The target, the Clp R domain of the chaperone ClpB from Wolinella succinogenes: FEKMTHQLRETLEQALSLALHAKNPEVDLPHMAWALLINSTSILNQALNKMGVDKSALELEAKSLVDRLPQSSSLTKENIKISKRLADSLTQAEALGVKGGDKFIAVDTWLLANLKEEPLKSLFSKYLDVNELKKNLESIRGG

The starting design, a 65-residue minibinder: SPKTKAEIEGEMRRVKAEIARNKRKLARLEAANPGGEYDKEIKMTQLSIVLLQIAYEMLEKQRDQ

Predicted complex (target, then binder):
Amino acid sequence: FEKMTHQLRETLEQALSLALHAKNPEVDLPHMAWALLINSTSILNQALNKMGVDKSALELEAKSLVDRLPQSSSLTKENIKISKRLADSLTQAEALGVKGGDKFIAVDTWLLANLKEEPLKSLFSKYLDVNELKKNLESIRGG
Amino acid sequence: SPKTKAEIEGEMRRVKAEIARNKRKLARLEAANPGGEYDKEIKMTQLSIVLLQIAYEMLEKQRDQ
């Protein structure tokens, strides 16, 4: 995991910030999705723009998923954790990238490796065709 | 209310201490892992260190504003 692209590391930083503000003791998949949707230049938003999908409904759904996550009044920067499913998602992205010859884990690879995993699958399938999203991500170069 | 520089520096010390604890844990897990028994816990610990390093960088930016 030492080999993340700049965009993936920035996404993780934003996800951490969102979790801290929401008082969530774990950084999780909803925070990652929300971080990508907030960033208008993310590879996710580039794909959504090509599909003509309005990101505002997706942003609200990602925020709603975050609002349902456990909260802790004793949360600190030193005690916040990575969730098991976020760690697994990064492992899946690493494995997929290695098969494709990648030196760095990229945001598009992370999305492609995990689109079929909950809660990402349900989040996206409410508002778009996940197979079409996959095709658009594959057509856009990631960082 | 905005945090003081002293409060931010206190947080930085605590985050750095947690990084050090996780690095020691990682070293122990790696030494005990000849058959791969702890591969998942090693990956979790590596990612915990990455997350704490990001938190430390955020605090550095806050201190220096």

The site combined helical and loop surfaces of the target. One helix presented Arg9, Leu12, Glu13 and Leu16, and another ran through Lys84, Ala87, Asp88 and Leu90, while loops supplied Phe1, Val27 and the stretch from Lys77 to Ser83. The binder laid its second helix across this surface, with its first helix beside target Lys77 and Glu78. All structures and binding changes described here were computed, not observed in an experiment. Each step was made on the best design so far, called the reference, and compared with it.

The first step, R14K, changed a first-helix arginine that lay against target Glu78 and formed a salt bridge with it. With this mutation, the binder's predicted affinity fell. Lysine still touched Glu78 but made no salt bridge, and binder Leu51 lost contact with target Leu12. Keeping the charge was apparently not enough, perhaps because the pairing needed the longer reach of arginine. The starting design remained the reference.

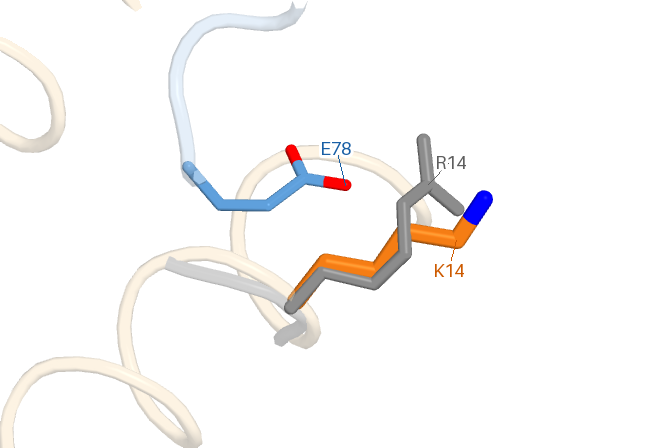
R14K beside target Glu78, with the old side chain in gray, the new one in orange and the target in blue. These views use one predicted model apiece and draw its polar contacts as dashes; the text counts only contacts that most of the models share.

A31K replaced a first-helix alanine that had no lasting contact with the target. In silico, the mutation lowered affinity, and it was not kept. The lysine found no partner either, and binder Leu51 again slipped away from target Leu12. The contacts offered no clear explanation for this result.

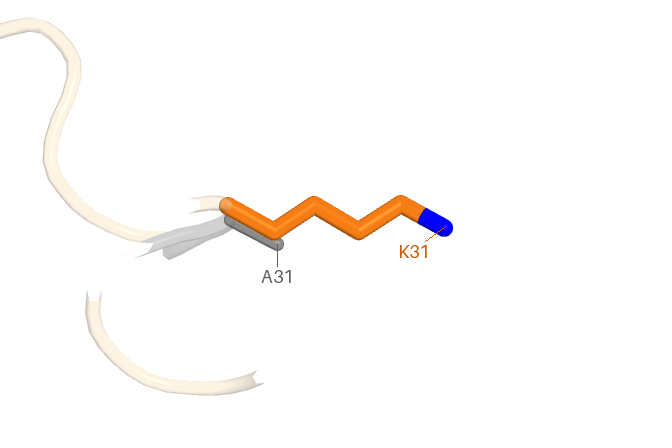
A31K, with no target residue near enough to be drawn.

L51W altered a second-helix leucine nestled among target Leu12, Leu16, Val27, Ile80, Lys81 and Ile82. In this variant, predicted binding was far weaker than in the reference. The binder could no longer be placed reliably on the target. A mostly hydrophobic pocket that fitted leucine probably had no room for the rigid double ring of tryptophan, and the leucine stayed.

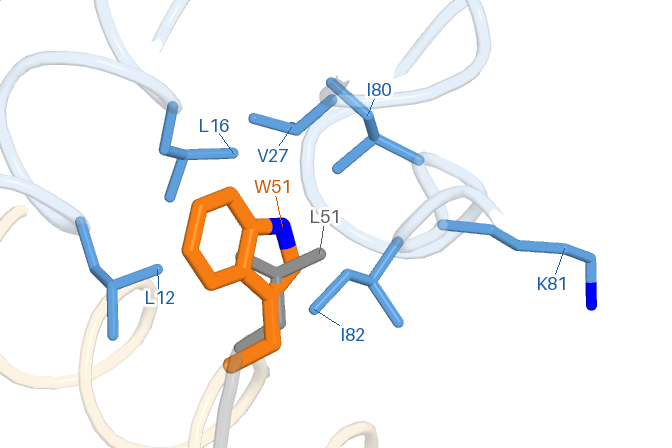
L51W with target Leu12, Leu16, Val27, Ile80, Lys81 and Ile82.

R14K + L51Q changed both that leucine and the arginine paired with target Glu78. With the two mutations in place, the binder was predicted to fall far short of the reference. It settled in a different pose, where its Lys14 had no steady partner and its Gln51 rested on target Met4. Burying a polar amide among hydrocarbon side chains is costly, which may have driven the shift, although R14K had also been harmful alone. Neither mutation was kept.

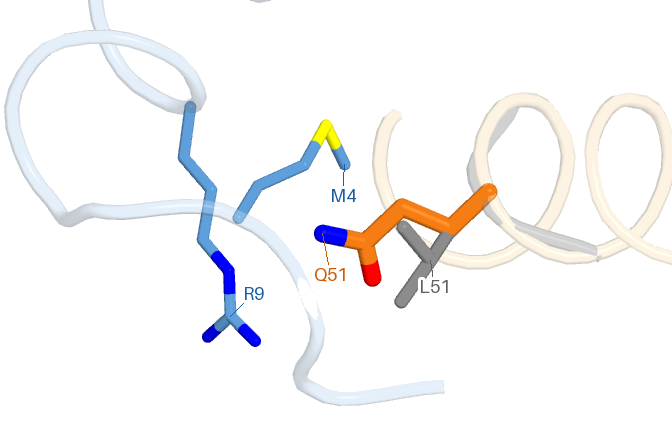
L51Q with target Met4 and Arg9, the old binder laid onto the new pose.

V15Y + S48W replaced a first-helix valine that sat against target Lys77 and Glu78, and a second-helix serine that only grazed target Ile82. Modified in this way, the binder lost a great deal of predicted affinity, and the pair was dropped. No trustworthy bound arrangement emerged. The aromatic rings may have crowded the target loop, but their separate effects could not be told apart.

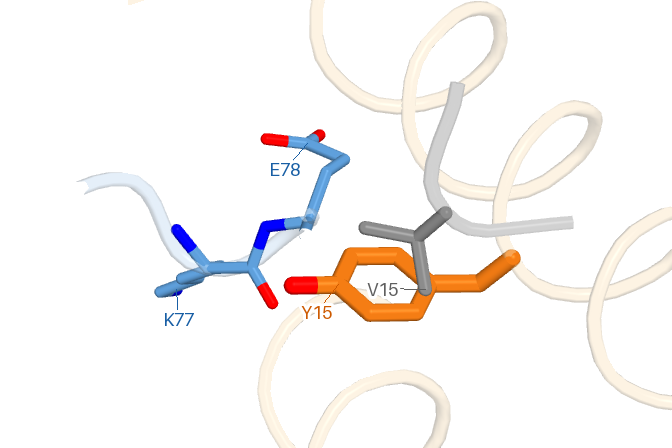
V15Y beside target Lys77 and Glu78.

V15D changed the same valine alone, at its seat on target Lys77 and Glu78. By computation, this lowered affinity, so valine was retained. Aspartate only brushed Glu78. Binder Gln62 gained a hydrogen bond to target Lys77, but binder Glu11 lost its salt bridge to that lysine, and binder Leu51 lost touch with target Leu12. The likely costs were weaker nonpolar packing and a negative charge placed next to Glu78.

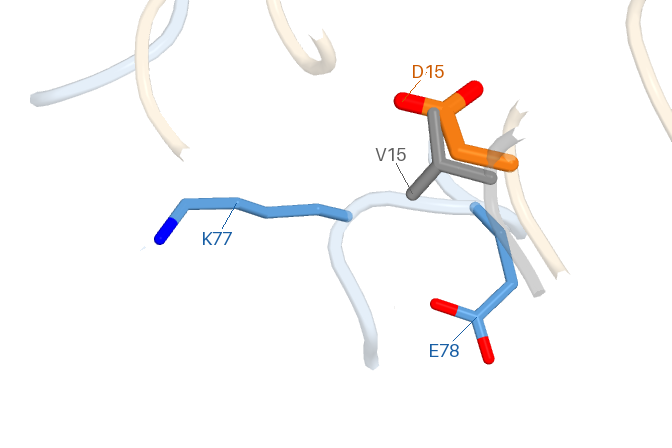
V15D beside target Lys77 and Glu78.

K40R + Q53E changed two second-helix residues: Lys40, close to the like charge of target Lys84, and Gln53, in slight contact with target Arg9. In this variant, modelled binding was stronger than in the reference, and both mutations were carried forward. Arg40 remained near Lys84 but added a salt bridge to target Asp88, whereas Glu53 still hardly reached Arg9. The new bridge was a plausible source of the gain, as was longer-range attraction between Glu53 and Arg9, but neither mutation was tested alone.

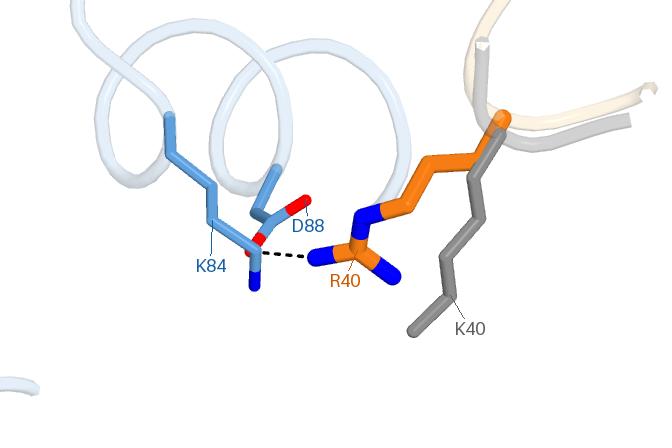
K40R with target Lys84 and Asp88.

L52D, made on this new reference, replaced a second-helix leucine that leaned on target Glu78. With it in place, the binder was predicted to underperform, and the reference stood. Asp52 held no steady contact, and the neighbouring interactions rearranged. Binder Glu11 traded its salt bridge with target Lys77 for hydrogen bonds to the backbone of Lys77 and Glu78, binder Glu18 paired with target Lys81, and binder Lys3 and Val15 parted from Lys77. The new polar contacts apparently did not repay the lost packing and the probable repulsion from Glu78.

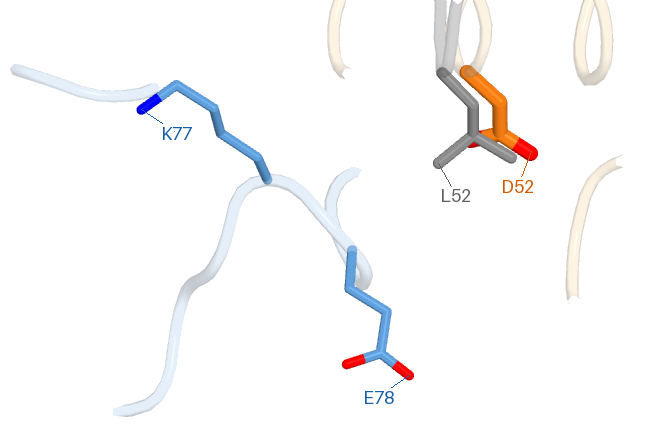
L52D with target Lys77 and Glu78.

I54D changed a second-helix isoleucine that fitted against target Arg9, Leu12, Glu13 and Leu16. Through this mutation, predicted affinity fell steeply, and it was discarded. Aspartate formed a salt bridge with Arg9 and still touched Glu13, but gave up both leucines. Binder Val50 came to rest on target Met4 and Arg9. Binder Glu57 lost its own bridge to Arg9 and sat near the like charge of Glu13, while binder Lys43 lost the bridge it had made to target Glu94 in the reference. One new ion pair seemed a poor exchange for two others and a hydrophobic contact.

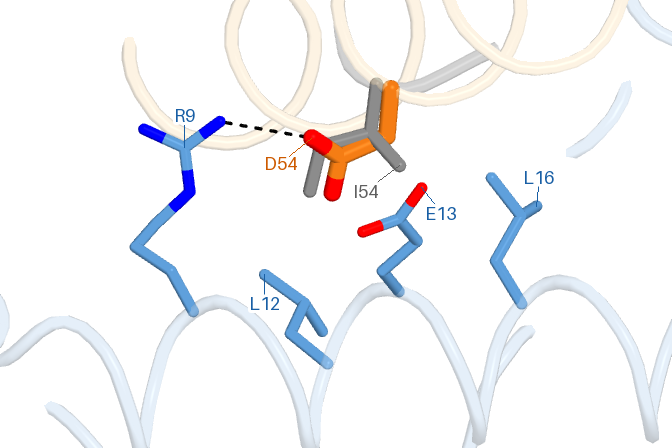
I54D with target Arg9, Leu12, Glu13 and Leu16.

A55Y + L59E altered two more second-helix residues. Ala55 lightly touched target Leu16 and Lys77, and Leu59 lay along Lys77. In silico, the pair sharply lowered affinity, and it was not kept. The model gave no dependable placement for the binder, so any new contacts were uncertain. Tyrosine may have been too large for the space around alanine, or glutamate may have sacrificed useful packing on Lys77.

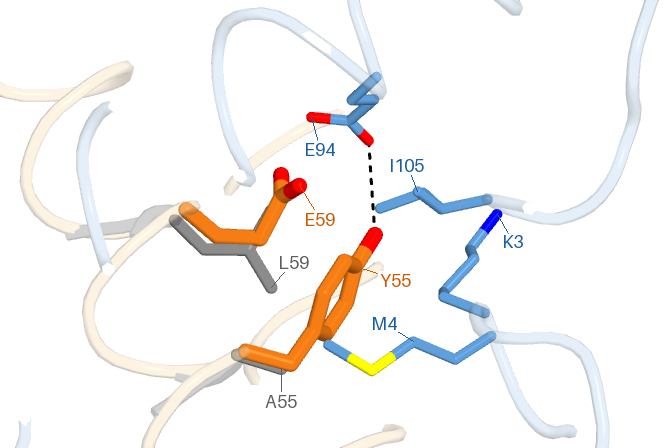
A55Y + L59E with target Lys3, Met4, Glu94 and Ile105, the old binder laid onto the new pose.

E18A trimmed a first-helix glutamate that, in the reference, pressed against target Glu78. In this variant, predicted binding was slightly stronger, and it became the reference. Alanine made only glancing contact with Glu78. Separating two negative charges probably gained a little more than the lost packing cost.

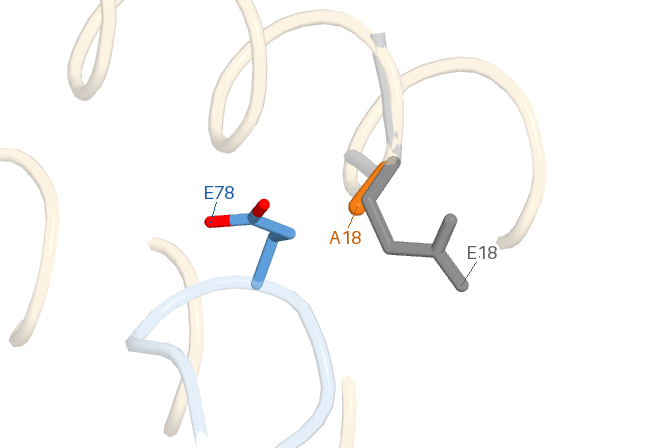
E18A beside target Glu78.

V15R returned to the binder valine resting on target Lys77 and Glu78. With arginine in place, the binder was predicted to perform far worse than the reference, so valine again stayed. No reliable pose was found. Although arginine could in principle pair with Glu78, it also brought bulk and a positive charge toward Lys77. Taken with the tyrosine and aspartate variants, this suggested that the position suited a compact, nonpolar side chain.

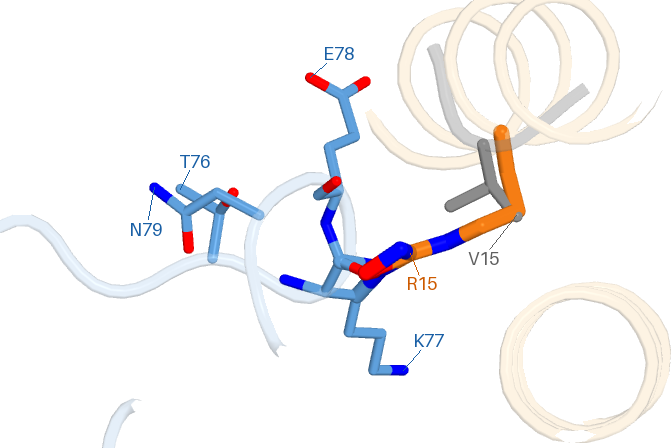
V15R with target Thr76, Lys77, Glu78 and Asn79.

Q46V replaced a second-helix glutamine that just reached target Phe1. With this change, the binder's computed affinity declined, and the reference was unchanged. Valine touched Phe1 just as faintly, while binder Lys43 gained packing and a salt bridge with target Glu2. These contacts did not account for the decline. One possibility was that valine, being branched close to the backbone, supported the helix less well than glutamine.

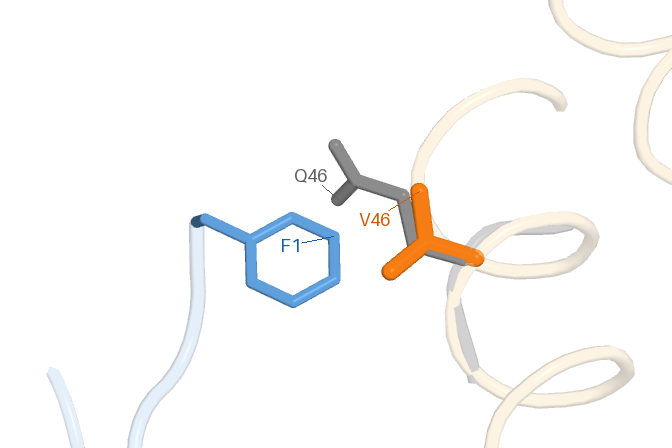
Q46V beside target Phe1.

S48Q lengthened the second-helix serine that grazed target Ile82. In silico, the mutation raised affinity, and it was kept. Glutamine formed hydrogen bonds to the backbone of target Ile80 and Ile82 and lay against Lys81. Loops often leave backbone groups available for pairing, and a flexible amide seemed able to reach them where serine was too short. Tryptophan, tried here only alongside V15Y, had offered much more bulk without that combination of donor and acceptor.

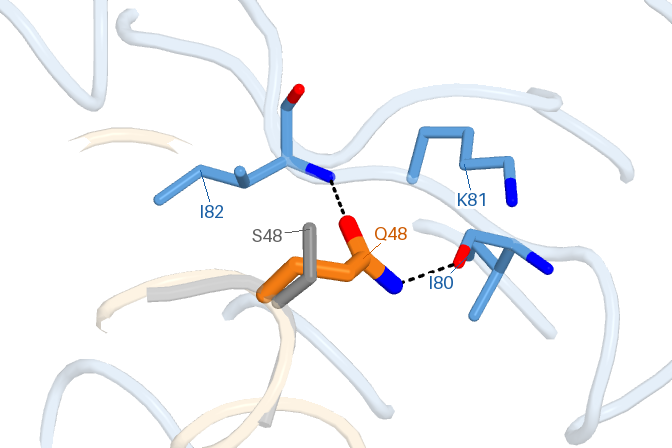
S48Q with target Ile80, Lys81 and Ile82.

The best design overall carried E18A + K40R + S48Q + Q53E. Its interface was modelled with confidence, and it was predicted to bind far better than the starting design.

Its sequence: SPKTKAEIEGEMRRVKAAIARNKRKLARLEAANPGGEYDREIKMTQLQIVLLEIAYEMLEKQRDQ

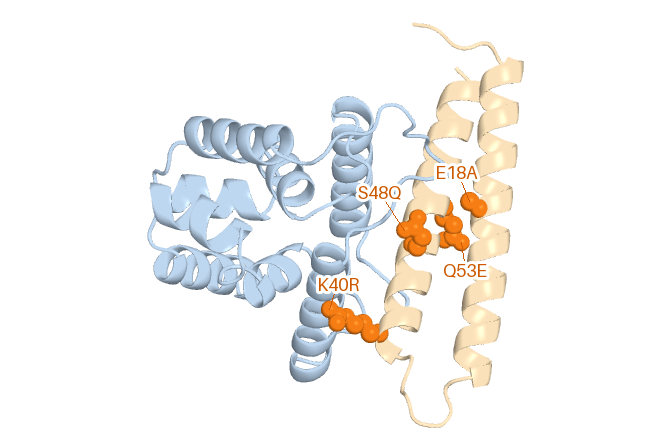
The whole final complex, with the target in pale blue, the binder in pale orange and the side chains that differ from the start as orange spheres.

Against this target, the predictions favored a hydrophobic face on the binder's second helix. Leu51 filled the pocket around target Leu12, Leu16, Val27 and Ile82, and Ile54 covered the adjoining helix. Binder Met44, Leu47 and Met58 extended that face, though they were never varied. Beside target Lys77 and Glu78, the favored binder residues were a compact valine at 15, a nonpolar leucine at 52, arginine over lysine at 14 and, slightly, alanine over glutamate at 18.

Around this core, the predictions favored polar side chains long enough to reach a partner. Binder Gln48 met the target's loop backbone, and binder Arg40, tested only with Glu53, met target Asp88. Binder Glu11, Lys43, Glu57 and Lys61 completed the rim through salt bridges with target Lys77, Glu94, Arg9 and Glu13, respectively. The computed results argued against tryptophan at 51, arginine at 15 and aspartate in place of the nonpolar residues at 15, 52 and 54. Less certainly, since they appeared only in double mutants, they also argued against glutamine at 51 and large aromatic rings at 15, 48 and 55.